Engineer: What surface does the binder cover on our target, TATA-box-binding protein-associated factor RNA polymerase I subunit B from Plakobranchus ocellatus? These are the sequences.

Target, possibly a single domain: MDQLRQPPELDFSSTYGLAERWRKWKQSMQLYLDLAMKAKSDEEKCSAFLYLIATEGREIFNTFNLDEQKLQNLIDAFDNYCKPKENITVKKSNENRNI

Starting minibinder, 80 residues: SPNLSPAELAAAERERDALFREAMDLVLAAWDRPTRRIERELRRVKRRLERLAALGVERDHLEKVIRSIDDQIADIRAAN

This is the structural model for those sequences.
């Protein structure tokens, strides 16, 4: 346990490939928590998450304004932050296109 | 409950800890190079953890860890 490697810091300096880096980091972090923090509370796991995601990740977290600080809410918020930015699809109205 | 002597339990716990370190090292190595060799080593770690769970060593915890390892194996397979 005291020799268990930690996930590396997640790099937020570029949005290129961020979604895939986050996906891999998330899997590694979840495994780390399961291995090292099995008996810890959700609050303790959140603290570890924020420590492991490092300074830039914590700065991003501070922008989220979460209603509850639960581990799943942290994960969901970063899922949303890191997902690829798609072009906004103009929703086609169901209206008749013939004038 | 485990039917292990205190000495046997201590040995099983040391093996569990070594397997945990190995699993984490392999998962991190797969970050850069998700190879079939890493997949094989994770399957070996999984089998050894399954044996510890069958002996009753923290069965519910090890089953959760095993599911996480399965997710990693699936990810590596998808990359190859």
């Amino acid at each position: 346990m005291d020799q268990l490697r930690q996930p590396p810091e997640l790099d937020f300096s570029s949005t290129y490939g961020l979604a895939e880096r986050w996906r891999k980091w998330k899997q590694s972090m979840q495994l780390y928590l399961d291995l090292a923090m099995k008996a810890k509370s959700d609050e303790e796991k959140c603290s570890a998450f924020l420590y492991l995601i490092a300074t830039e990740g914590r700065e991003i977290f501070n922008t989220f304004n979460l209603d509850e600080q639960k581990l799943q809410n942290l994960i969901d918020a970063f899922d949303n932050y890191c997902k690829p930015k798609e072009n906004i699809t103009v929703k086609k109205s169901n209206e008749n296109r013939n004038i | 409950s485990p039917n292990l002597s205190p000495a046997e339990l201590a040995a099983a716990e040391r093996e569990r800890d070594a397997l945990f370190r190995e699993a984490m090292d392999l998962v991190l190595a797969a970050w850069d190079r998700p190879t079939r060799r890493i997949e094989r080593e994770l399957r070996r770690v999984k089998r050894r953890l399954e044996r510890l769970a069958a002996l009753g060593v923290e069965r519910d915890h090890l089953e959760k860890v095993i599911r996480s390892i399965d997710d990693q194996i699936a990810d590596i397979r998808a990359a190859n």

Analyst: It covers a helical face of the target, running from R23 through Q27, L31 and L35, plus K38 just beyond it and the loop from Q3 to P8. The binder's first helix lays F20, M24, V27 and L28 across this surface, while its third helix meets mostly polar residues. All structures and changes in binding here are computed, not measured.

Engineer: Does the mutant with D25E, E58V and Q72G leave the binder's affinity intact?

Analyst: No, predicted affinity drops sharply. In the starting design, binder D25 and E58 form salt bridges with target R5 and K38, and binder Q72 rests against target Q27. The mutant cannot be placed reliably, so there are no new contacts to read. Valine removes a charge and glycine can loosen a helix, but no single replacement can be blamed.

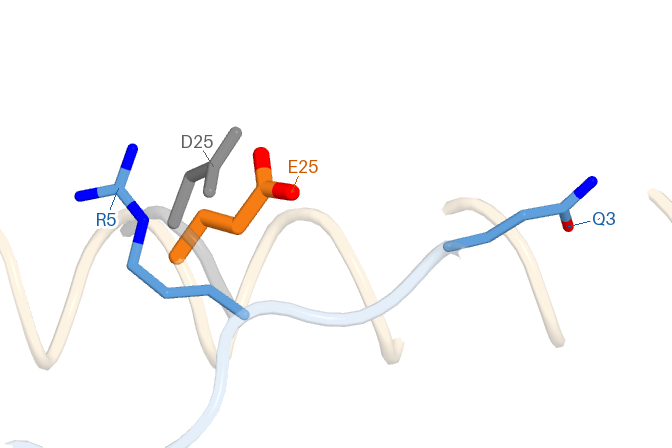
D25E near target Q3 and R5, with the old side chain gray, the new one orange and target residues blue. The close-ups each come from a single predicted structure, whose polar contacts are dashed; only those that persist from model to model count as bonds in the text.

Engineer: Is the mutant with A23L, D25E and D71R a poorer binder than the incumbent, our starting design?

Analyst: No, it is predicted to be far better, and it becomes the incumbent. Binder A23 had no steady contact, whereas leucine reaches target L31. Binder E25 keeps the salt bridge to target R5 and also lies against its side chain. Binder position 71 only grazes target Q27 either way. Elsewhere, binder D75 gains a hydrogen bond to target Q27, and binder M24 loses target P7 and S28. Added nonpolar contact is a plausible cause, though the replacements share the credit.

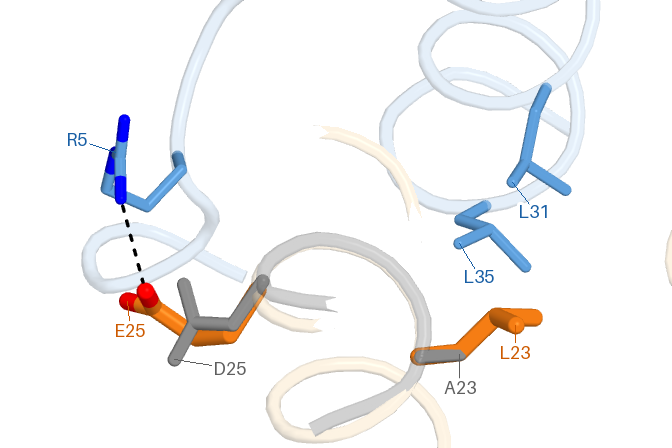
D25E and A23L with target R5, L31 and L35.

Engineer: What happens to binding in the E58D mutant?

Analyst: It is predicted to stay put, so the incumbent stands. The shorter aspartate in the binder's loop hardly reaches target K38, and the salt bridge goes. That pairing seems to contribute little, as is common for charges exposed to water.

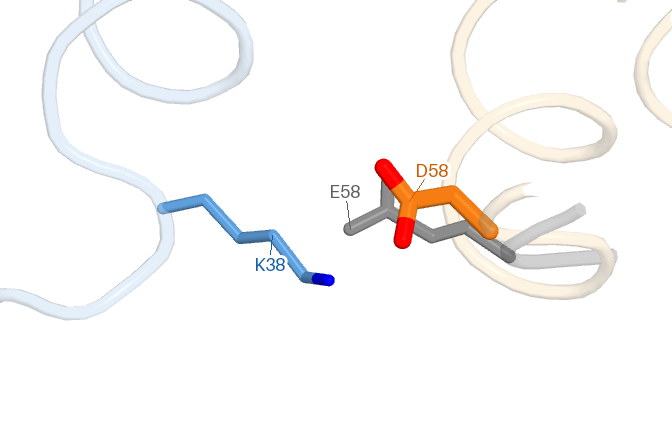
E58D with target K38.

Engineer: Does D75P leave affinity intact?

Analyst: Yes, predicted affinity is intact, though the replacement is not kept. Binder D75 has a salt bridge to target R23 and a hydrogen bond to target Q27, and proline makes neither. These bonds appear dispensable, and a proline so near the chain's end may disturb little of the helix.

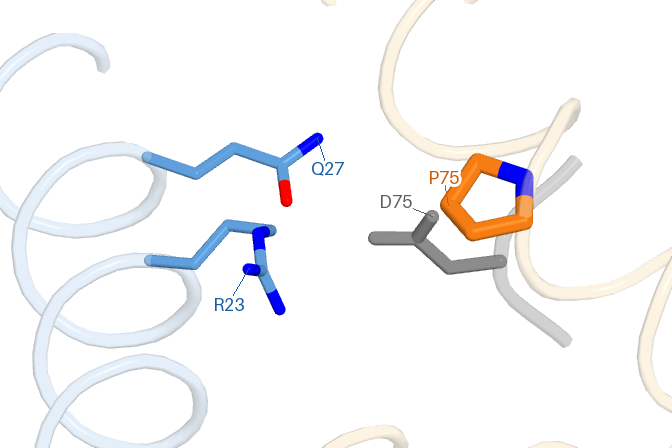
D75P with target R23 and Q27.

Engineer: Is the mutant with F20M, R71K and D75P a poorer binder than the incumbent?

Analyst: Yes, far poorer in the prediction. Binder M20 keeps target L35 and adds M1, while binder K71 and P75 merely brush target Q27 and R23. Binder M24 shifts from target L35 toward P7 and S28, and binder R16 comes close to the like charge of target K38. Since D75P alone is tolerated, suspicion falls on the other replacements or on the combination.

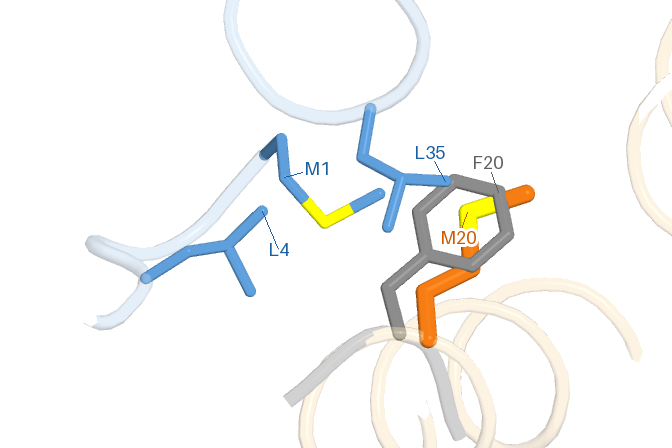
F20M with target M1, L4 and L35.

Engineer: What happens to binding with E25D, H61N and Q72V?

Analyst: It is expected to stay about level, and the incumbent remains. Binder D25 still pairs with target R5. Binder N61 keeps touching target K38 but lacks histidine's hydrogen bond to the backbone of target D34. Binder V72 trades a hydrogen bond with target Q27 for simple contact. Neither hydrogen bond looks essential, although opposing effects could cancel.

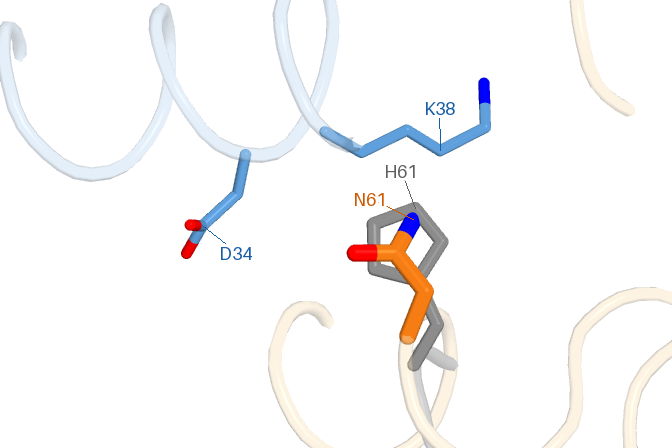
H61N with target D34 and K38.

Engineer: Does L23E leave affinity intact?

Analyst: No, predicted affinity falls steeply. Binder L23 sits against target L31, and with glutamate there the complex has no trustworthy arrangement. A charged group probably pays heavily for shedding water beside a leucine, which offers it no partner.

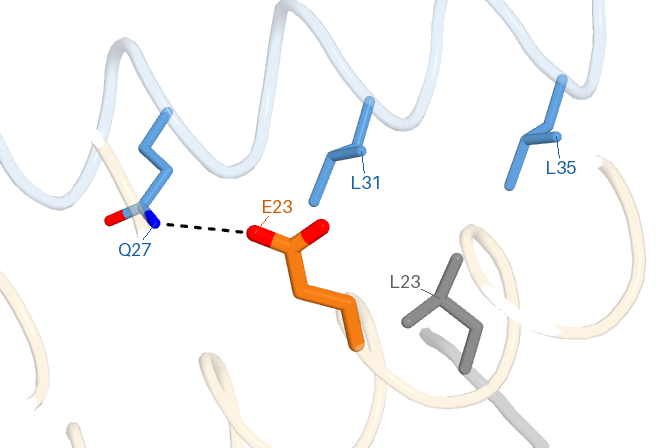
L23E with target Q27, L31 and L35.

Engineer: Is the M24E mutant a poorer binder than the incumbent?

Analyst: Yes, it is modelled as much poorer. Binder M24 nestles among target L4, L31, Y32 and L35. Glutamate keeps Y32 and L35 and touches A36, but gives up L4 and L31. Binder R21 also loses target Q3 and L4. I infer that this hydrophobic patch suits a flexible, nonpolar side chain and resists a charge.

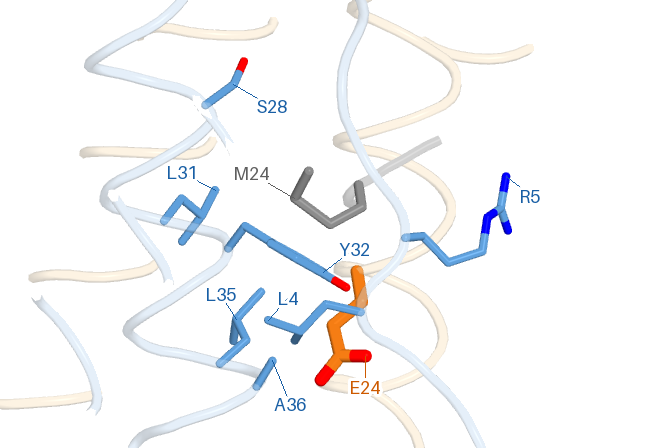
M24E with target L4, R5, S28, L31, Y32, L35 and A36.

Engineer: What happens to binding with M24S, E25Q and E58W?

Analyst: It is predicted to go down. Binder S24 touches target L4 and R5 and hydrogen-bonds to the R5 backbone, but leaves L31, Y32 and L35. Binder Q25 loses the salt bridge to target R5, and binder W58 finds no lasting partner in place of target K38. The vacated hydrophobic patch is a likely cause, but this mutant does not isolate it.

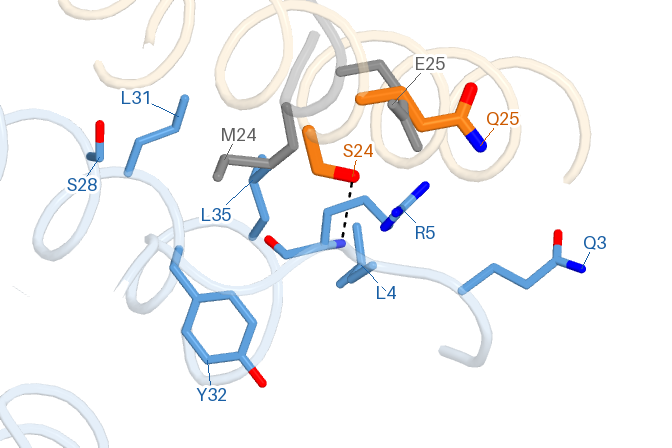
M24S and E25Q with target Q3, L4, R5, S28, L31, Y32 and L35.

Engineer: Does W31N leave affinity intact?

Analyst: Predicted affinity actually increases, and this mutant becomes the incumbent. Binder W31 touches target P8, K24, W25 and S28. Asparagine keeps only K24, including the backbone hydrogen bond. Meanwhile binder V27 gains target S28, and binder L28 gains target P7. Removing the bulky ring may let the neighbouring helical turn settle closer.

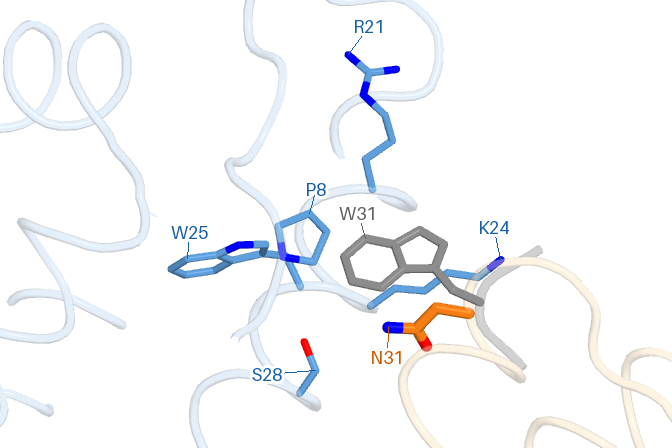
W31N with target P8, R21, K24, W25 and S28.

Engineer: Is the mutant with M24Q, K64H and V65M a poorer binder than this incumbent?

Analyst: Yes, much poorer by prediction. Binder Q24 keeps target L4 and L31 and hydrogen-bonds to the R5 backbone, but loses Y32 and L35. Binder H64 touches target D34 and K38 without lysine's salt bridge to D34, and binder M65 adds target D34 to its L35 contact. The causes are entangled, though a polar residue at binder position 24 again accompanies a loss.

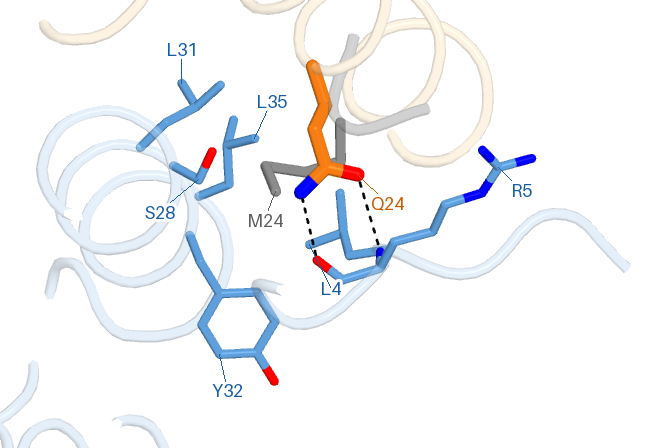
M24Q with target L4, R5, S28, L31, Y32 and L35.

Engineer: What happens to binding in the R77E mutant?

Analyst: It is predicted to stay put, and the replacement is not adopted. Binder position 77, late in the third helix, has no steady target contact with either residue, which probably explains why reversing its charge matters so little.

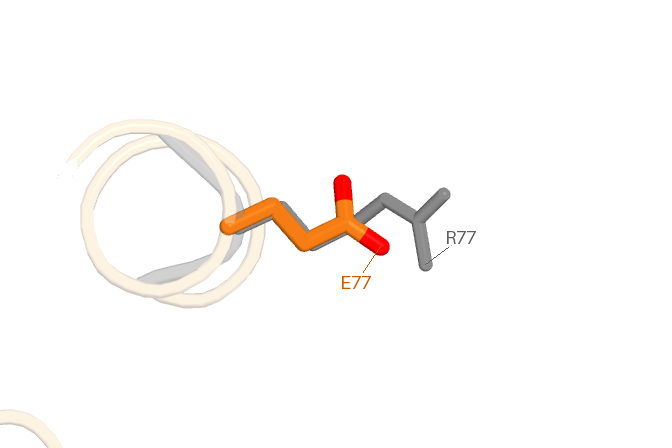
R77E, with no target residue close enough to be drawn.

Engineer: Does R71L leave affinity intact?

Analyst: Yes, it is intact in the prediction, with no change of incumbent. Binder R71 now has no consistent target contact, and leucine only skims target Q27. A nonpolar side chain seems to find little to bury against there.

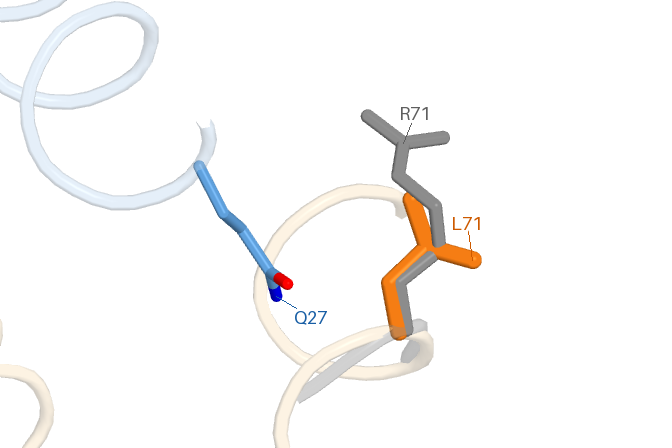
R71L with target Q27.

Engineer: Is the R71S mutant a poorer binder than the incumbent?

Analyst: No, it is predicted to be equivalent, and is set aside. Serine makes a hydrogen bond to target Q27 that binder R71 lacks. It may simply replace a bond to water, for little net gain.

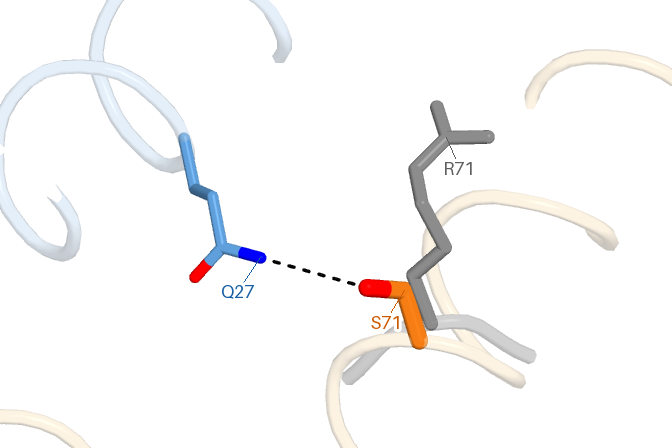
R71S with target Q27.

Engineer: What happens to binding with R71N?

Analyst: It is again expected to hold steady, so arginine stays. Asparagine makes just a glancing contact with target Q27. Charged, nonpolar and small polar residues all fare alike at binder position 71, which suggests it contributes little.

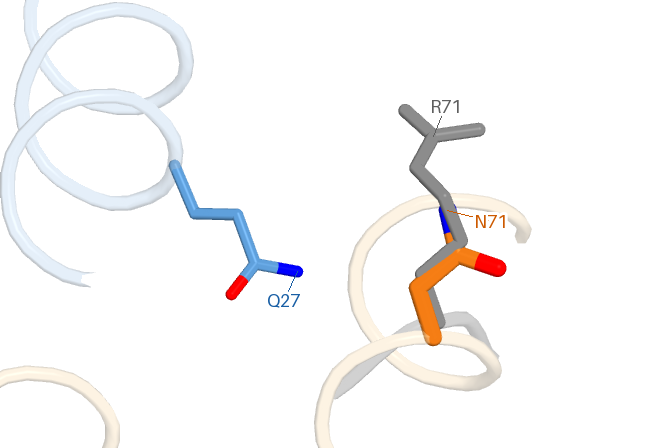
R71N with target Q27.

Engineer: Does the mutant with L23F, V65L and R71N leave affinity intact?

Analyst: No, computed affinity drops a long way. Binder F23 and L65 still meet target L31 and L35 respectively, and binder N71 has no steady contact. However, binder M24 slips from target L35 toward P7 and S28, and binder R21 and L28 lose target L4 and P7. R71N alone is neutral, so one or both larger side chains may be pushing the helices out of position.

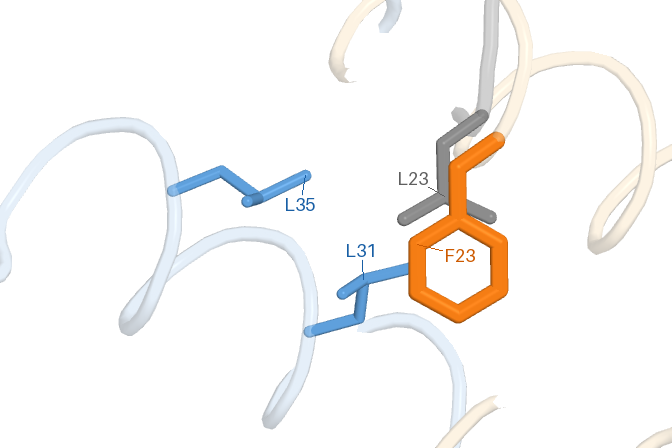
L23F with target L31 and L35.

Engineer: Is the F20W mutant a poorer binder than the incumbent?

Analyst: No, the prediction makes it equivalent, and phenylalanine stays. Tryptophan at binder position 20 keeps target L35 and also reaches L4. There seems to be room for a larger aromatic ring, but the extra contact brings no evident benefit.

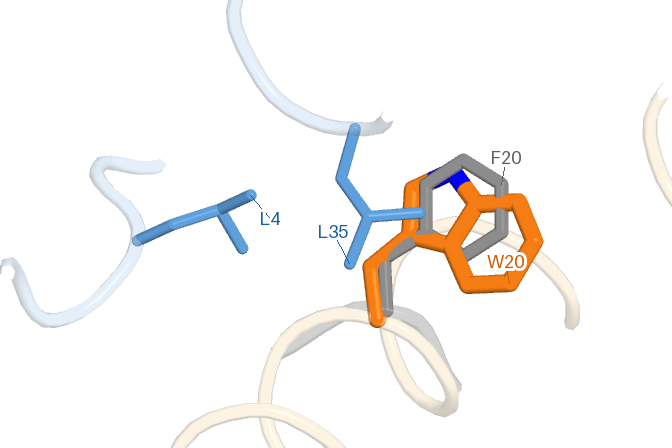
F20W with target L4 and L35.

Engineer: What happens to binding with L23I, E25L and L28F?

Analyst: It is predicted to go down sharply. Binder I23 still touches target L31. Binder L25 lies against target R5 but cannot form the salt bridge. Binder F28 spreads along the target loop, adding Q6 and P8 to R5 and P7, while binder M24 loses target L4. The missing charge, the bulkier ring or isoleucine's different shape could each contribute.

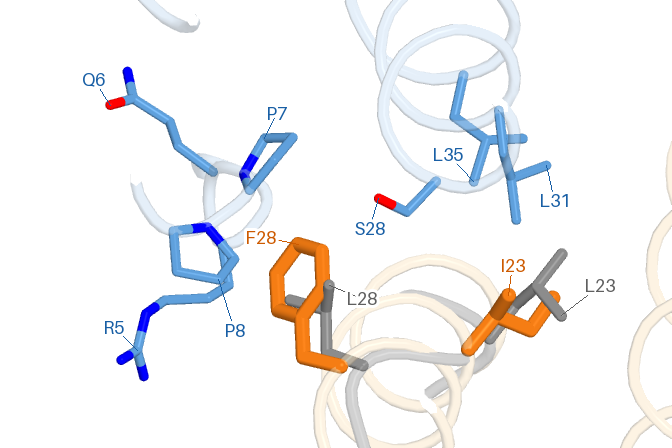
L28F and L23I with target R5, Q6, P7, P8, S28, L31 and L35.

Engineer: Does L28R leave affinity intact?

Analyst: No, predicted affinity falls substantially. Binder L28 rests on target R5 and P7. Arginine trades P7 for P8 and hydrogen-bonds to the backbone of target Q6, but puts its positive charge beside target R5. Binder V27 also loses target L31. Repulsion and a poorer fit probably outweigh the new bond.

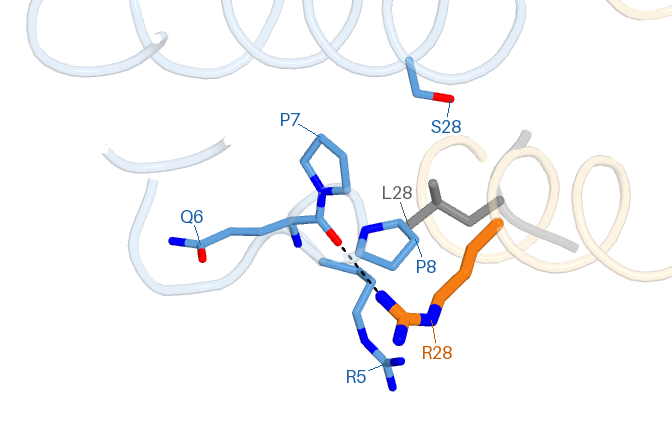
L28R with target R5, Q6, P7, P8 and S28.

Engineer: Which design comes out best overall?

Analyst: The one carrying A23L, D25E, D71R and W31N. It is predicted to bind far better than the start, with a confidently modelled interface.

Final sequence: SPNLSPAELAAAERERDALFRELMELVLAANDRPTRRIERELRRVKRRLERLAALGVERDHLEKVIRSIDRQIADIRAAN

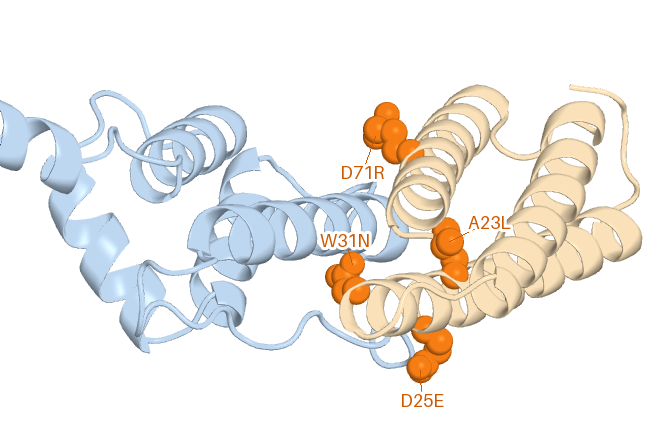
The whole final complex, with the target pale blue, the binder pale orange and the side chains that differ from the start as orange spheres.

Engineer: So what does this target want from a binder?

Analyst: The predictions favor a close nonpolar fit over target L4, L31, Y32 and L35. On the binder, that means methionine at 24, leucine at 23 and an aromatic ring at 20, with V27 and V65 alongside. They favor binder L28 against target R5 and P7, and asparagine over tryptophan at binder position 31. An acid at binder position 25 suits target R5, though its value is never isolated. Binder positions 58, 71, 75 and 77 tolerate the single replacements tried, with no predicted gain.

The predictions argue against a negative charge at binder position 23 or 24 and a positive one at 28. Less certainly, because the evidence comes from combined replacements, they disfavor neutral polar residues at 24 and extra bulk at 23, 28 or 65. Additional contacts or hydrogen bonds do not appear worth having if they disturb the fit of the hydrophobic centre.